Side-chain replacements in an antibody Fv against Campylobacterota cytochrome c

The target was cytochrome c from Campylobacterota, possibly a single domain of it: MKKIICAIFFGTCLLSTSLYASTVKGKIFYAQYLKPVCGFNGEVMGKKHTVSEWKTFYDNNQLSLAIKALCPNAPLMTTEKDLTNLYHFLSSFASDSGNVPSCN

The starting Fv was: VH: EVQLVQSGAEVKKPGSSVKVSCKASGGTFRKGDISWVRQAPGQGLEWMGVIVPILGVTDYAQKFQGRVTITADESTSTAYMELSSLRSEDTAVYYCARQEVDDDGTGVTYWGQGTLVTVSS VL: NFMLTQPHSVSESPGKTVTISCTRSSGSIDSRKVQWYQQRPGSAPTTVIYRDSERPSGVPDRFSGSIDSSSNSASLTISGLKTEDEADYYCQSYGTSRNNVVFGGGTKLTVL

The predicted pose of the binder on its target:
């Protein structure tokens, strides 16, 4: 496997840009489709679990269950793209993230 | 280390129900899930469903929807699986399987010793 | 939904190397992690590989797991075969739409 070592010069920027874009898409998706039916912003939802818990839910295909447990009116989210974007967004505000970096 | 101890073997008549217990020790009960998996004689492993205690939710395989109920008692660190309307085809060894939350996501799965349920007239 | 297909049986001599395949019928094998379980006759399964290639504590390093994206498959490789490795082996992964957990059909390993 080719190591995901961003080239010393530019690879870190590319990886960070891709993760940031996914996180932004997750935030937009939450605001458009989840916040109206949940009644709270995604930062509040993200703080309900640790980074490891969010990752485990995502890896085990339990992310939709986790979101619905916190927001019973949430629509079913079965598209992989939306789940990935939501995962990156919610995990960025996990309870043990500790910090809110100004940029990645 | 997680250890899982299941209740003993059962012989049941068709049409009845069975409830199998699975007591977990080690780890933090709330921070893992417990799946139920069965194995008919000479056959492979078949996933039945899962309970996720930290979420307070269950999810069932479509084949068992309506016949299986999975519950957990956090105070005793015990999960239960109840299968109703038993048929001879339900004769199998029933396993509980527990996965812990790991720093990198999917953790190691630990298995109970299995519970033989025999359904015969 | 998808299936995980394994050979029904494989055999090899002590000291040799065997590889057991696990091919995913639809969706990418890379989309979710693959676990491997060993089940000796009359016993419960035990984990020998998780997260594609990681070994639990106590599993010898002669057990290894790998992913081949081009054939959409996972593999369990056992080197230095011992008679105690004779068992059924199952791969397992997670669904991406429904049916949360999927097992392969199992492979009977005979060590002759």
């Amino acid at each position: 496997m080719k190591k995901i070592i961003c080239a010393i010069f530019f690879g870190t920027c590319l990886l960070s840009t891709s993760l940031y874009a996914s996180t932004v898409k997750g935030k937009i998706f939450y605001a458009q489709y989840l916040k109206p039916v949940c009644g709270f912003n995604g930062e509040v939802m993200g703080k309900k679990h640790t980074v490891s818990e969010w990752k485990t839910f995502y890896d085990n295909n339990q992310l939709s269950l986790a979101i619905k447990a916190l927001c019973p009116n949430a629509p079913l989210m079965t598209t992989e793209k939306d789940l990935t974007n939501l995962y990156h967004f919610l995990s960025s505000f996990a309870s043990d993230s500790g910090n809110v970096p100004s940029c990645n | 280390e997680v250890q899982l101890v299941q209740s003993g073997a059962e012989v049941k008549k068709p049409g009845s129900s069975v409830k199998v217990s699975c007591k977990a020790s080690g780890g933090t009960f709330r921070k893992g899930d417990i799946s139920w998996v069965r194995q008919a004689p000479g056959q492979g492993l078949e996933w039945m469903g899962v309970i996720v205690p930290i979420l307070g939710v269950t999810d069932y395989a479509q084949k068992f929807q309506g016949r299986v109920t999975i519950t957990a008692d956090e105070s005793t660190s015990t999960a239960y699986m109840e299968l109703s309307s038993l048929r001879s085809e339900d004769t199998a060894v029933y396993y509980c399987a527990r996965q812990e939350v790991d720093d990198d996501g999917t953790g190691v799965t630990y298995w109970g010793q299995g519970t033989l349920v025999t359904v015969s007239s | 939904n998808f299936m995980l297909t394994q050979p029904h049986s494989v055999s090899e001599s002590p000291g040799k190397t065997v590889t057991i395949s696990c091919t995913r019928s639809s969706g990418s094998i890379d989309s979710r992690k693959v676990q491997w379980y060993q089940q000796r006759p009359g016993s419960a399964p035990t984990t020998v590989i998780y997260r594609d290639s990681e070994r639990p504590s106590g599993v010898p390093d002669r057990f290894s797991g790998s992913i081949d994206s081009s054939s959409n498959s996972a593999s369990l490789t056992i080197s230095g075969l011992k008679t105690e490795d004779e068992a059924d082996y199952y791969c397992q992964s997670y669904g991406t739409s429904r049916n949360n957990v999927v097992f392969g059909g199992g492979t009977k390993l005979t060590v002759l």

H: and L: mark the binder's heavy and light chains, and residues without a prefix belong to the target. Numbering runs sequentially along each chain, with no antibody scheme applied. Every structure and binding outcome here was computed, and nothing was measured.

The site was mostly helical, running from about Ser52 to Ala69, with Glu80 alongside. It offered a hydrophobic patch around Phe57, Leu65 and Ala66, which CDR-H2 covered in the starting model. A more polar stretch, including Ser52, Thr56, Asn60 and Asn61, met CDR-H3 and the light chain.

1. With H:V52F and H:V57I together, the predicted hold on the target loosened greatly compared with the start. Both positions lay in CDR-H2, where H:Val52 had grazed Phe57 and Gln62 and H:Val57 had rested against Leu65. The mutant could not be placed reliably, so there were no new contacts to read. Both replacements added bulk, and crowding over the hydrophobic patch seemed a reasonable explanation, though neither could be blamed alone. The starting design was kept.

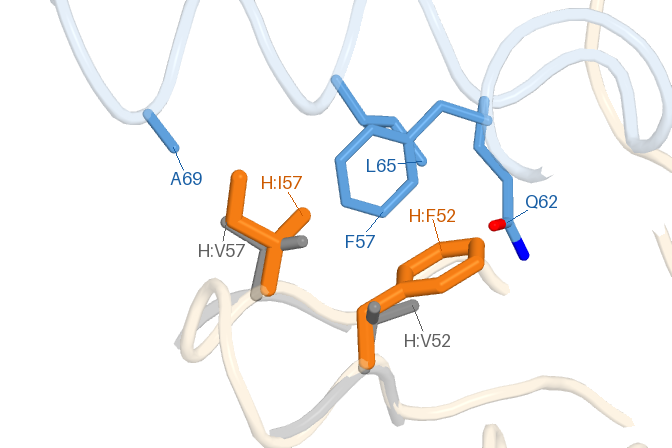
H:V52F and H:V57I laid onto the earlier pose, with old side chains in gray, new ones in orange, and target Phe57, Gln62, Leu65 and Ala69 in blue. The close-ups each come from a single predicted structure, whose polar contacts are dashed; the text goes by what most predictions agree on, which may be fewer bonds.

2. The next mutant carried H:G105R, and its computed effect on binding was unfavorable. In CDR-H3, H:Gly105 had hydrogen-bonded to Thr56 through its backbone, whereas the arginine version gave no trustworthy pose. Glycine lets a loop turn tightly and lie close to a surface, so a long, charged side chain may have prevented that approach. The replacement was dropped.

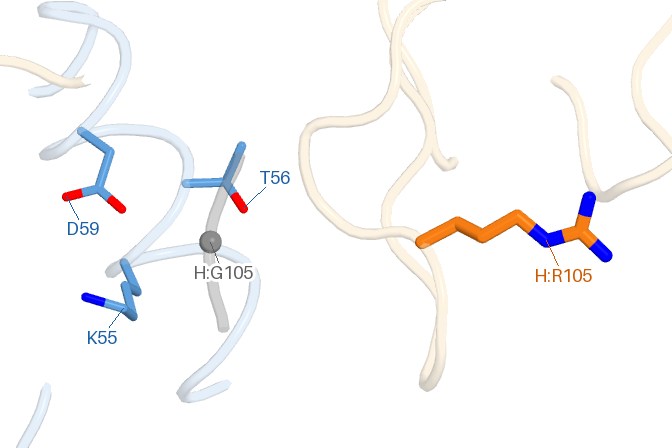
H:G105R laid onto the earlier pose, beside target Lys55, Thr56 and Asp59.

3. According to the prediction, H:V57A with H:T106S made the binder better at holding the target. H:Ala57 still lay against Leu65, as the valine had, although nearby H:Asp59 lost its own contact with that leucine. In CDR-H3, the hydrogen bond from H:Thr106 to Asn60 gave way to a backbone hydrogen bond between H:Ser106 and Thr56. Smaller side chains may have let the loops settle more comfortably, but the gain belonged to the pair. Both were carried forward in what became the best design so far.

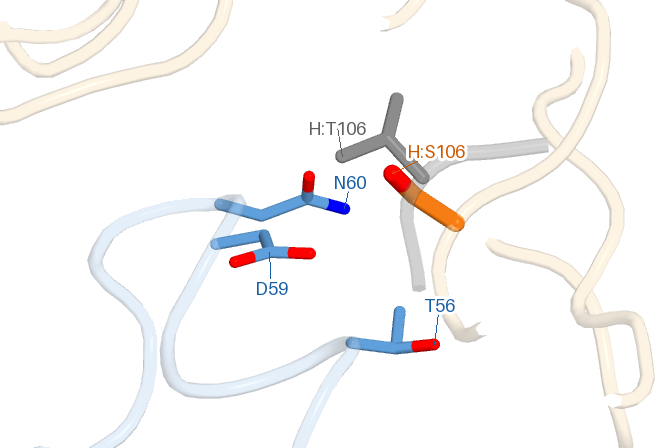
H:T106S with target Thr56, Asp59 and Asn60.

4. Introduced into that design, H:V52M lowered the modelled affinity and was not kept. H:Val52 had sat at the edge of contact with Phe57, Gln62 and Leu65, and with methionine the complex had no dependable arrangement. Methionine is hydrophobic and flexible, but longer than valine. Together with the earlier phenylalanine mutant, this suggested that light contact here did not mean there was room to fill.

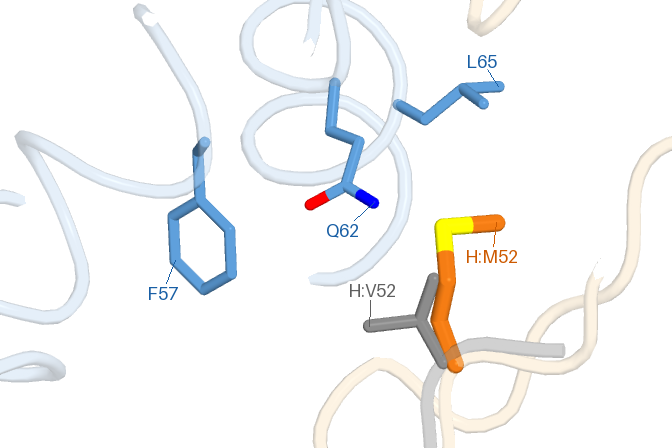
H:V52M with target Phe57, Gln62 and Leu65.

5. H:S106G came out as probably indistinguishable in predicted binding from the best design so far. H:Gly106 made the same backbone hydrogen bond to Thr56 as H:Ser106. A main-chain interaction can survive removal of the side chain, so the serine hydroxyl apparently contributed little. Serine stayed.

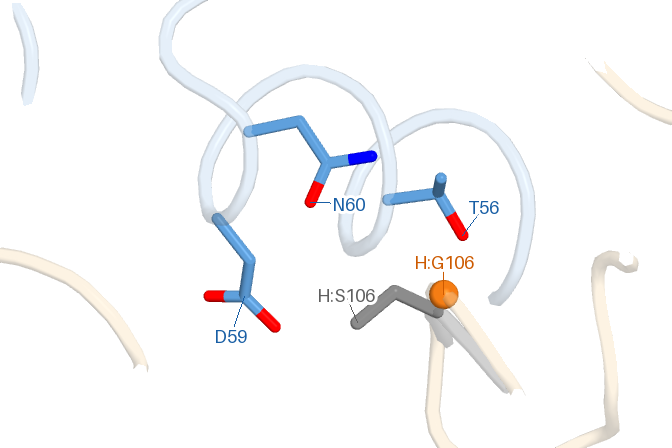
H:S106G with target Thr56, Asp59 and Asn60.

6. Predicted binding after H:Q99S was on par with that of the best design so far. H:Gln99, at the base of CDR-H3, had hydrogen-bonded to Asn60, which the shorter serine only just reached. Elsewhere, H:Asp103 gained a backbone hydrogen bond to Ser52, and L:Tyr94 came against Asn61. Either those contacts offset the loss or the glutamine's bond had been worth little. Glutamine was retained.

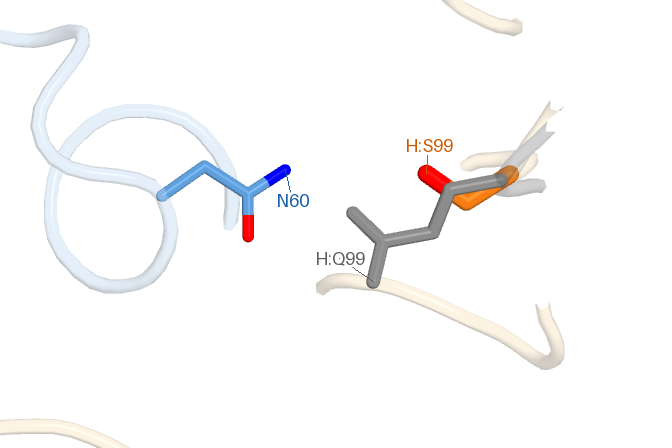
H:Q99S with target Asn60.

7. With H:V50L and H:G105E, the binder's modelled grip weakened. In CDR-H2, H:Val50 had skimmed Gln62, and leucine made similarly faint contact with Gln62 and Leu65. The change in CDR-H3 was larger: H:Glu105 had no stable partner, and the backbone hydrogen bonds to Thr56 from both H:Gly105 and H:Ser106 were gone, as was that from H:Asp102 to Ser52. L:Tyr94 gained contact with Asn61. As with the arginine mutant, the loop seemed to need its glycine, although a cost from the leucine could not be excluded. Neither replacement was kept.

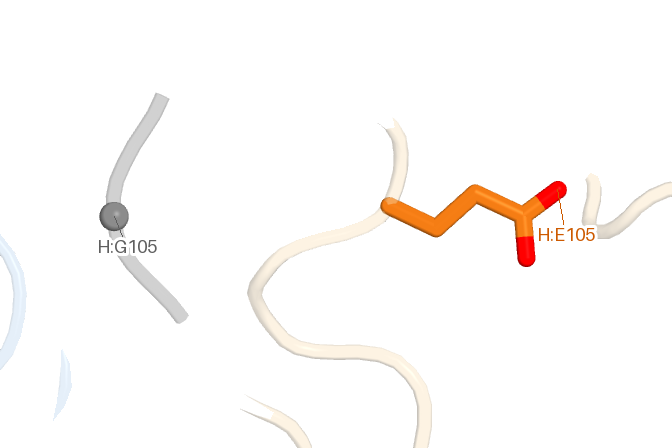
H:G105E with the old binder laid onto the new pose and no target residue near enough to draw.

8. For H:L55W, the computed effect on binding was strongly unfavorable. H:Leu55 in CDR-H2 had nestled among Phe57, Leu65, Ala66 and Ala69, in the middle of the hydrophobic patch. No convincing pose emerged with tryptophan. Its broad, rigid ring was probably too large for a spot that leucine already fitted, since hydrophobic side chains must also match in shape. Leucine stayed.

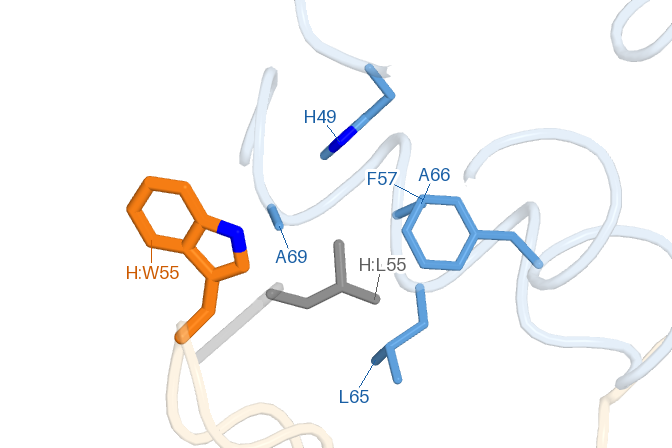
H:L55W laid onto the earlier pose, among target His49, Phe57, Leu65, Ala66 and Ala69.

9. By the prediction, H:D102G left the binder better able to hold the target. This CDR-H3 position made a backbone hydrogen bond to Ser52 both before and after, while its neighbor H:Val101 gained packing against Glu53. Glycine may have helped the loop bend toward the helix, and removing a negative charge from an acidic loop may have eased its approach to Glu53. This mutant became the best design so far.

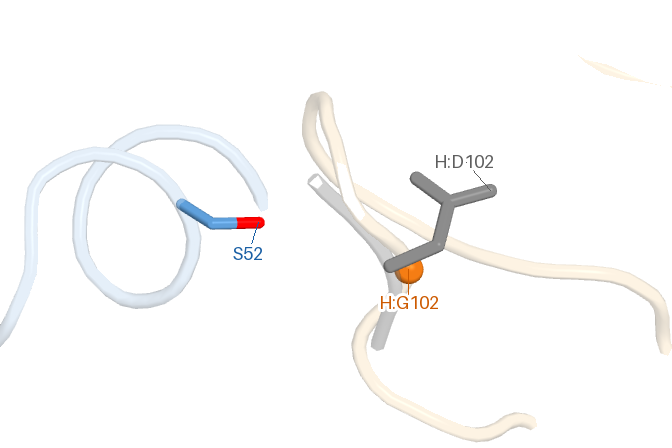
H:D102G with target Ser52.

10. Placed in CDR-L1, L:K33Y improved the expected affinity and was carried forward. L:Lys33 had only brushed the target's Asp59, forming no salt bridge despite their opposite charges. L:Tyr33 packed against that aspartate, and across the interface H:Leu55 picked up contact with Ala69. The ring may have offered a steadier surface, or the benefit may have come from removing a poorly paired charge.

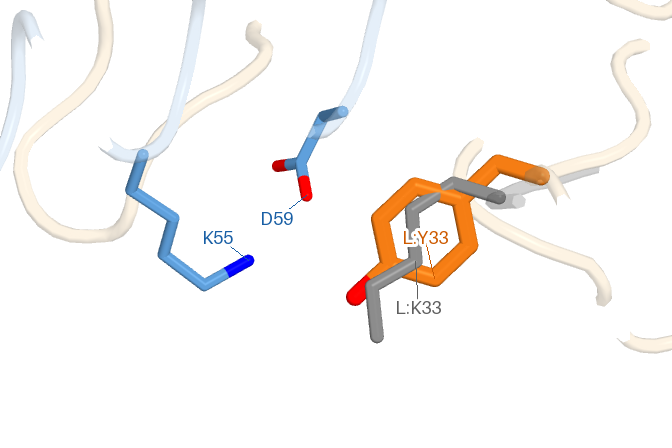
L:K33Y with target Lys55 and Asp59.

11. L:Y94G was flagged by the prediction as probably much looser than the best design so far. In CDR-L3, L:Tyr94 had both leaned on Asn60 and hydrogen-bonded to it. Glycine did neither and made only glancing contact with Asn61. Tyrosine suits an asparagine because it supplies a flat surface along with a polar group, and losing both plausibly explained the large drop. The tyrosine was retained.

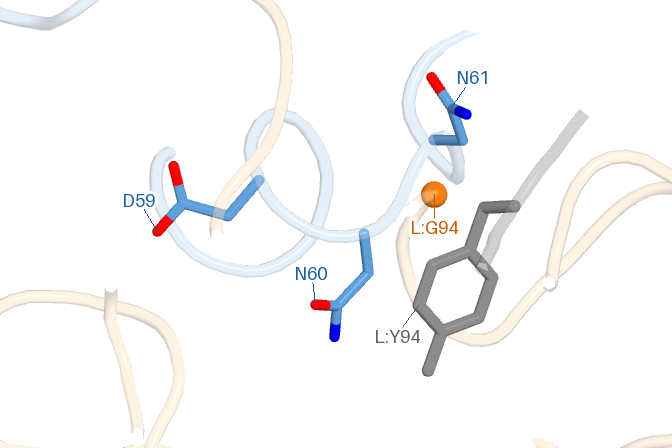
L:Y94G with target Asp59, Asn60 and Asn61.

12. Computed binding after H:G102D, which put the aspartate back, was worse than that of the best design so far. Either residue only grazed Ser52 in this comparison. H:Asp104 gained a backbone hydrogen bond to Lys55, but H:Val101 lost its packing against Glu53. That mirrored the ninth mutant and supported the idea that this position acted through the seating of the surrounding loop. Glycine stayed.

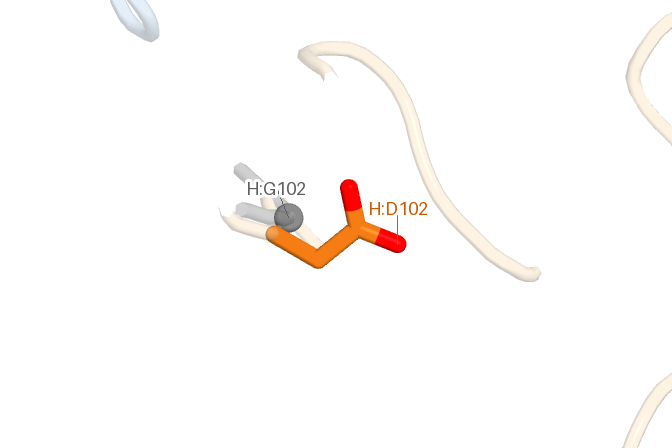
H:G102D, with no target residue close enough to be shown.

13. With H:V101W, the predicted hold on the target tightened. H:Val101 in CDR-H3 had lain against Ser52, Glu53 and Thr56, whereas tryptophan kept Thr56 and reached Phe57. The loop's backbone bonds shifted too: H:Gly105 switched from Thr56 to Ser52, and H:Ser106 lost a bond to the target's Asp59. Aromatic packing at the edge of the hydrophobic patch probably outweighed what was given up. This became the best design so far.

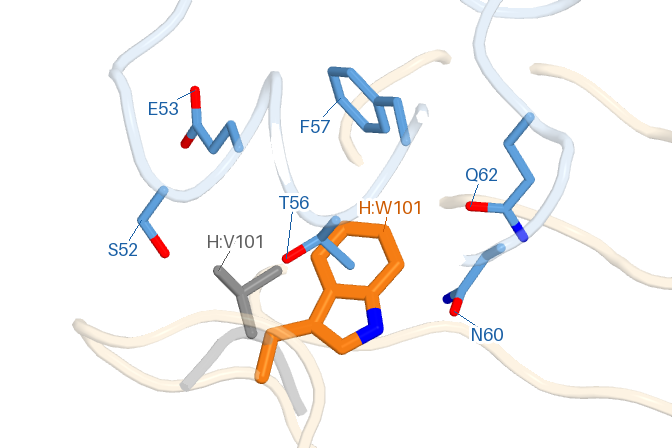
H:V101W with target Ser52, Glu53, Thr56 and Phe57.

14. The replacement L:S97R was computed to be neutral for binding. In CDR-L3, L:Ser97 had made marginal contact with Asn61 and Met77, and arginine made equally marginal contact with Thr78. It found no acidic partner and presumably remained mostly in solvent at the rim. It was not carried forward.

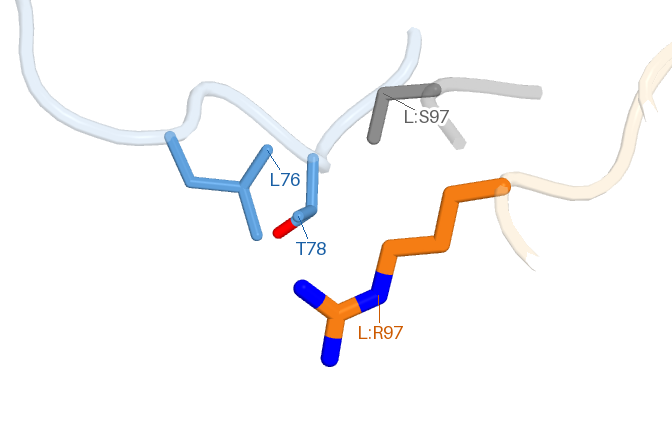
L:S97R with the old binder laid onto the new pose, near target Leu76 and Thr78.

15. According to the prediction, L:S31N with L:Y33N made the binder no better or worse at holding the target. Neither L:Ser31 nor L:Asn31 had a consistent contact. L:Tyr33 had been hydrogen-bonding to Lys55 and packing against Asp59, while L:Asn33 merely brushed Asp59. The contacts did not explain why that loss went unpunished. Unless the other replacement compensated, the earlier gain from tyrosine may have owed more to removing lysine than to adding a ring. Neither asparagine was kept.

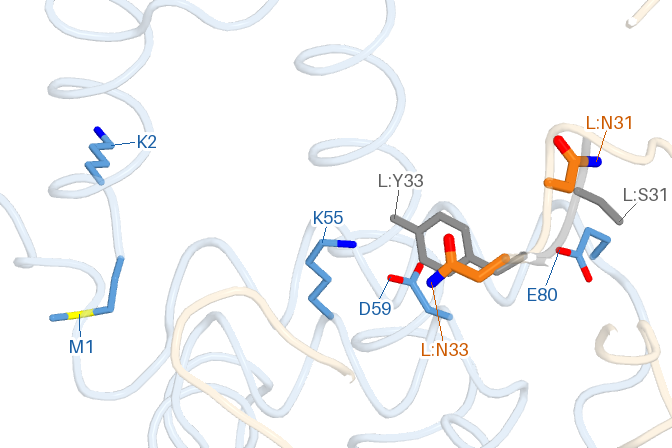
L:S31N and L:Y33N with target Met1, Lys2, Lys55, Asp59 and Glu80.

16. Introduced together, H:D104T and L:R32Y severely compromised the modelled affinity. In CDR-H3, H:Thr104 skimmed Ser52 and Lys55 just as the aspartate had. In CDR-L1, the salt bridge from L:Arg32 to Glu80 disappeared, and L:Tyr32 lay against Lys2 and Asn61 instead. The light chain's other contacts also changed: L:Ser31 hydrogen-bonded to Glu80, L:Tyr33 packed against Lys3, and L:Asp52 formed a salt bridge with Lys3. Meanwhile, the hydrogen bonds from L:Tyr33 to Lys55 and from L:Tyr94 to Asn60 were lost. Losing the arginine's charge pair looked the likelier cause, but neither replacement was tested alone. Both were dropped.

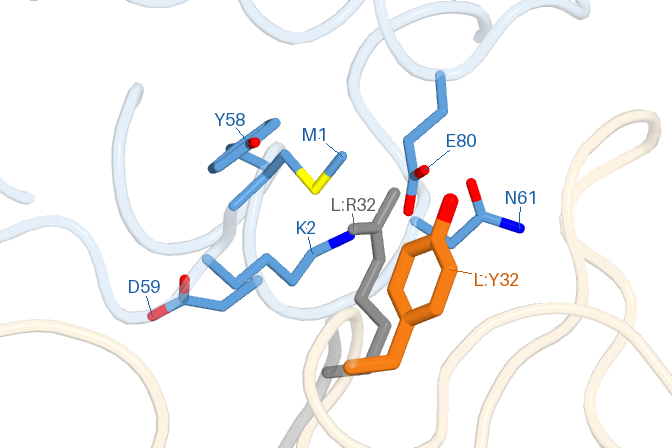
L:R32Y with target Lys2, Tyr58, Asp59, Asn61 and Glu80.

17. L:N99H registered as probably no different in predicted binding from the best design so far. Asparagine and histidine at this CDR-L3 position both sat just within reach of Asn61. Exchanging one polar side chain for another apparently mattered little where neither engaged the target, and asparagine stayed.

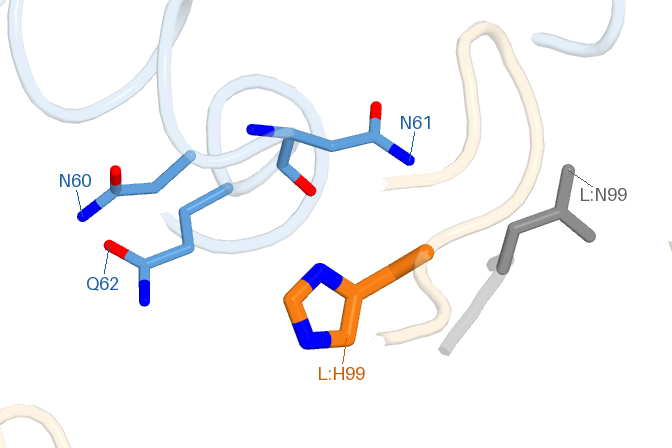
L:N99H with target Asn60, Asn61 and Gln62.

The best design overall was the thirteenth mutant, which carried H:V57A, H:V101W, H:D102G, H:T106S and L:K33Y. It was predicted to bind far better than the start, and its interface was modelled with confidence.

Its sequence was: VH: EVQLVQSGAEVKKPGSSVKVSCKASGGTFRKGDISWVRQAPGQGLEWMGVIVPILGATDYAQKFQGRVTITADESTSTAYMELSSLRSEDTAVYYCARQEWGDDGSGVTYWGQGTLVTVSS VL: NFMLTQPHSVSESPGKTVTISCTRSSGSIDSRYVQWYQQRPGSAPTTVIYRDSERPSGVPDRFSGSIDSSSNSASLTISGLKTEDEADYYCQSYGTSRNNVVFGGGTKLTVL

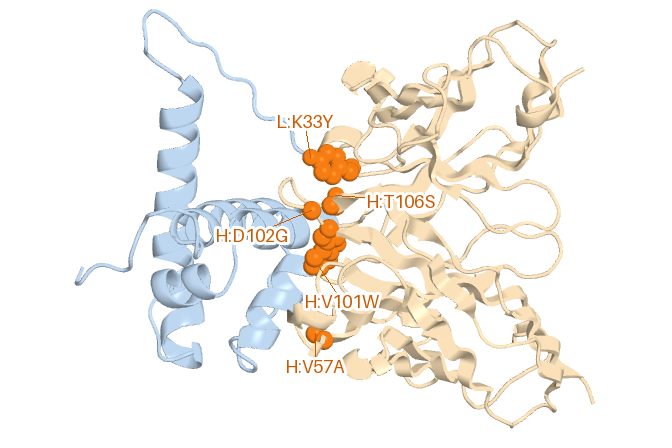
The whole final complex, with the target in pale blue, the binder in pale orange, and side chains that differ from the start as orange spheres.

Taken together, the predictions favored covering the target's hydrophobic patch with side chains of carefully matched size. H:Leu55 sat among Phe57, Leu65, Ala66 and Ala69, supported by H:Ile54 on Glu53 and Phe57 and by a small H:Ala57 on Leu65. Extra bulk paid off when it came from CDR-H3, with H:Trp101 on Thr56 and Phe57. Along Ser52 and Thr56, they favored small residues that bonded through the backbone: H:Gly102, H:Gly105 and H:Ser106, for which glycine served equally well.

On the polar side, the favored designs kept L:Tyr94 against Asn60 and the positive charge of L:Arg32 opposite Glu80, though the evidence for the arginine came from a double mutant. H:Asp33 hydrogen-bonded to Gln62 and the L:Gly95 backbone to Asn61, but neither was varied. L:Tyr33 was preferred to lysine, with asparagine apparently tolerated, and H:Gln99, L:Ser97 and L:Asn99 each accepted the alternative tried. The predictions argued against enlarging H:Val52 or H:Leu55, putting charged side chains in place of H:Gly102 or H:Gly105, stripping away the L:Tyr94 side chain, and probably giving up the salt bridge to Glu80.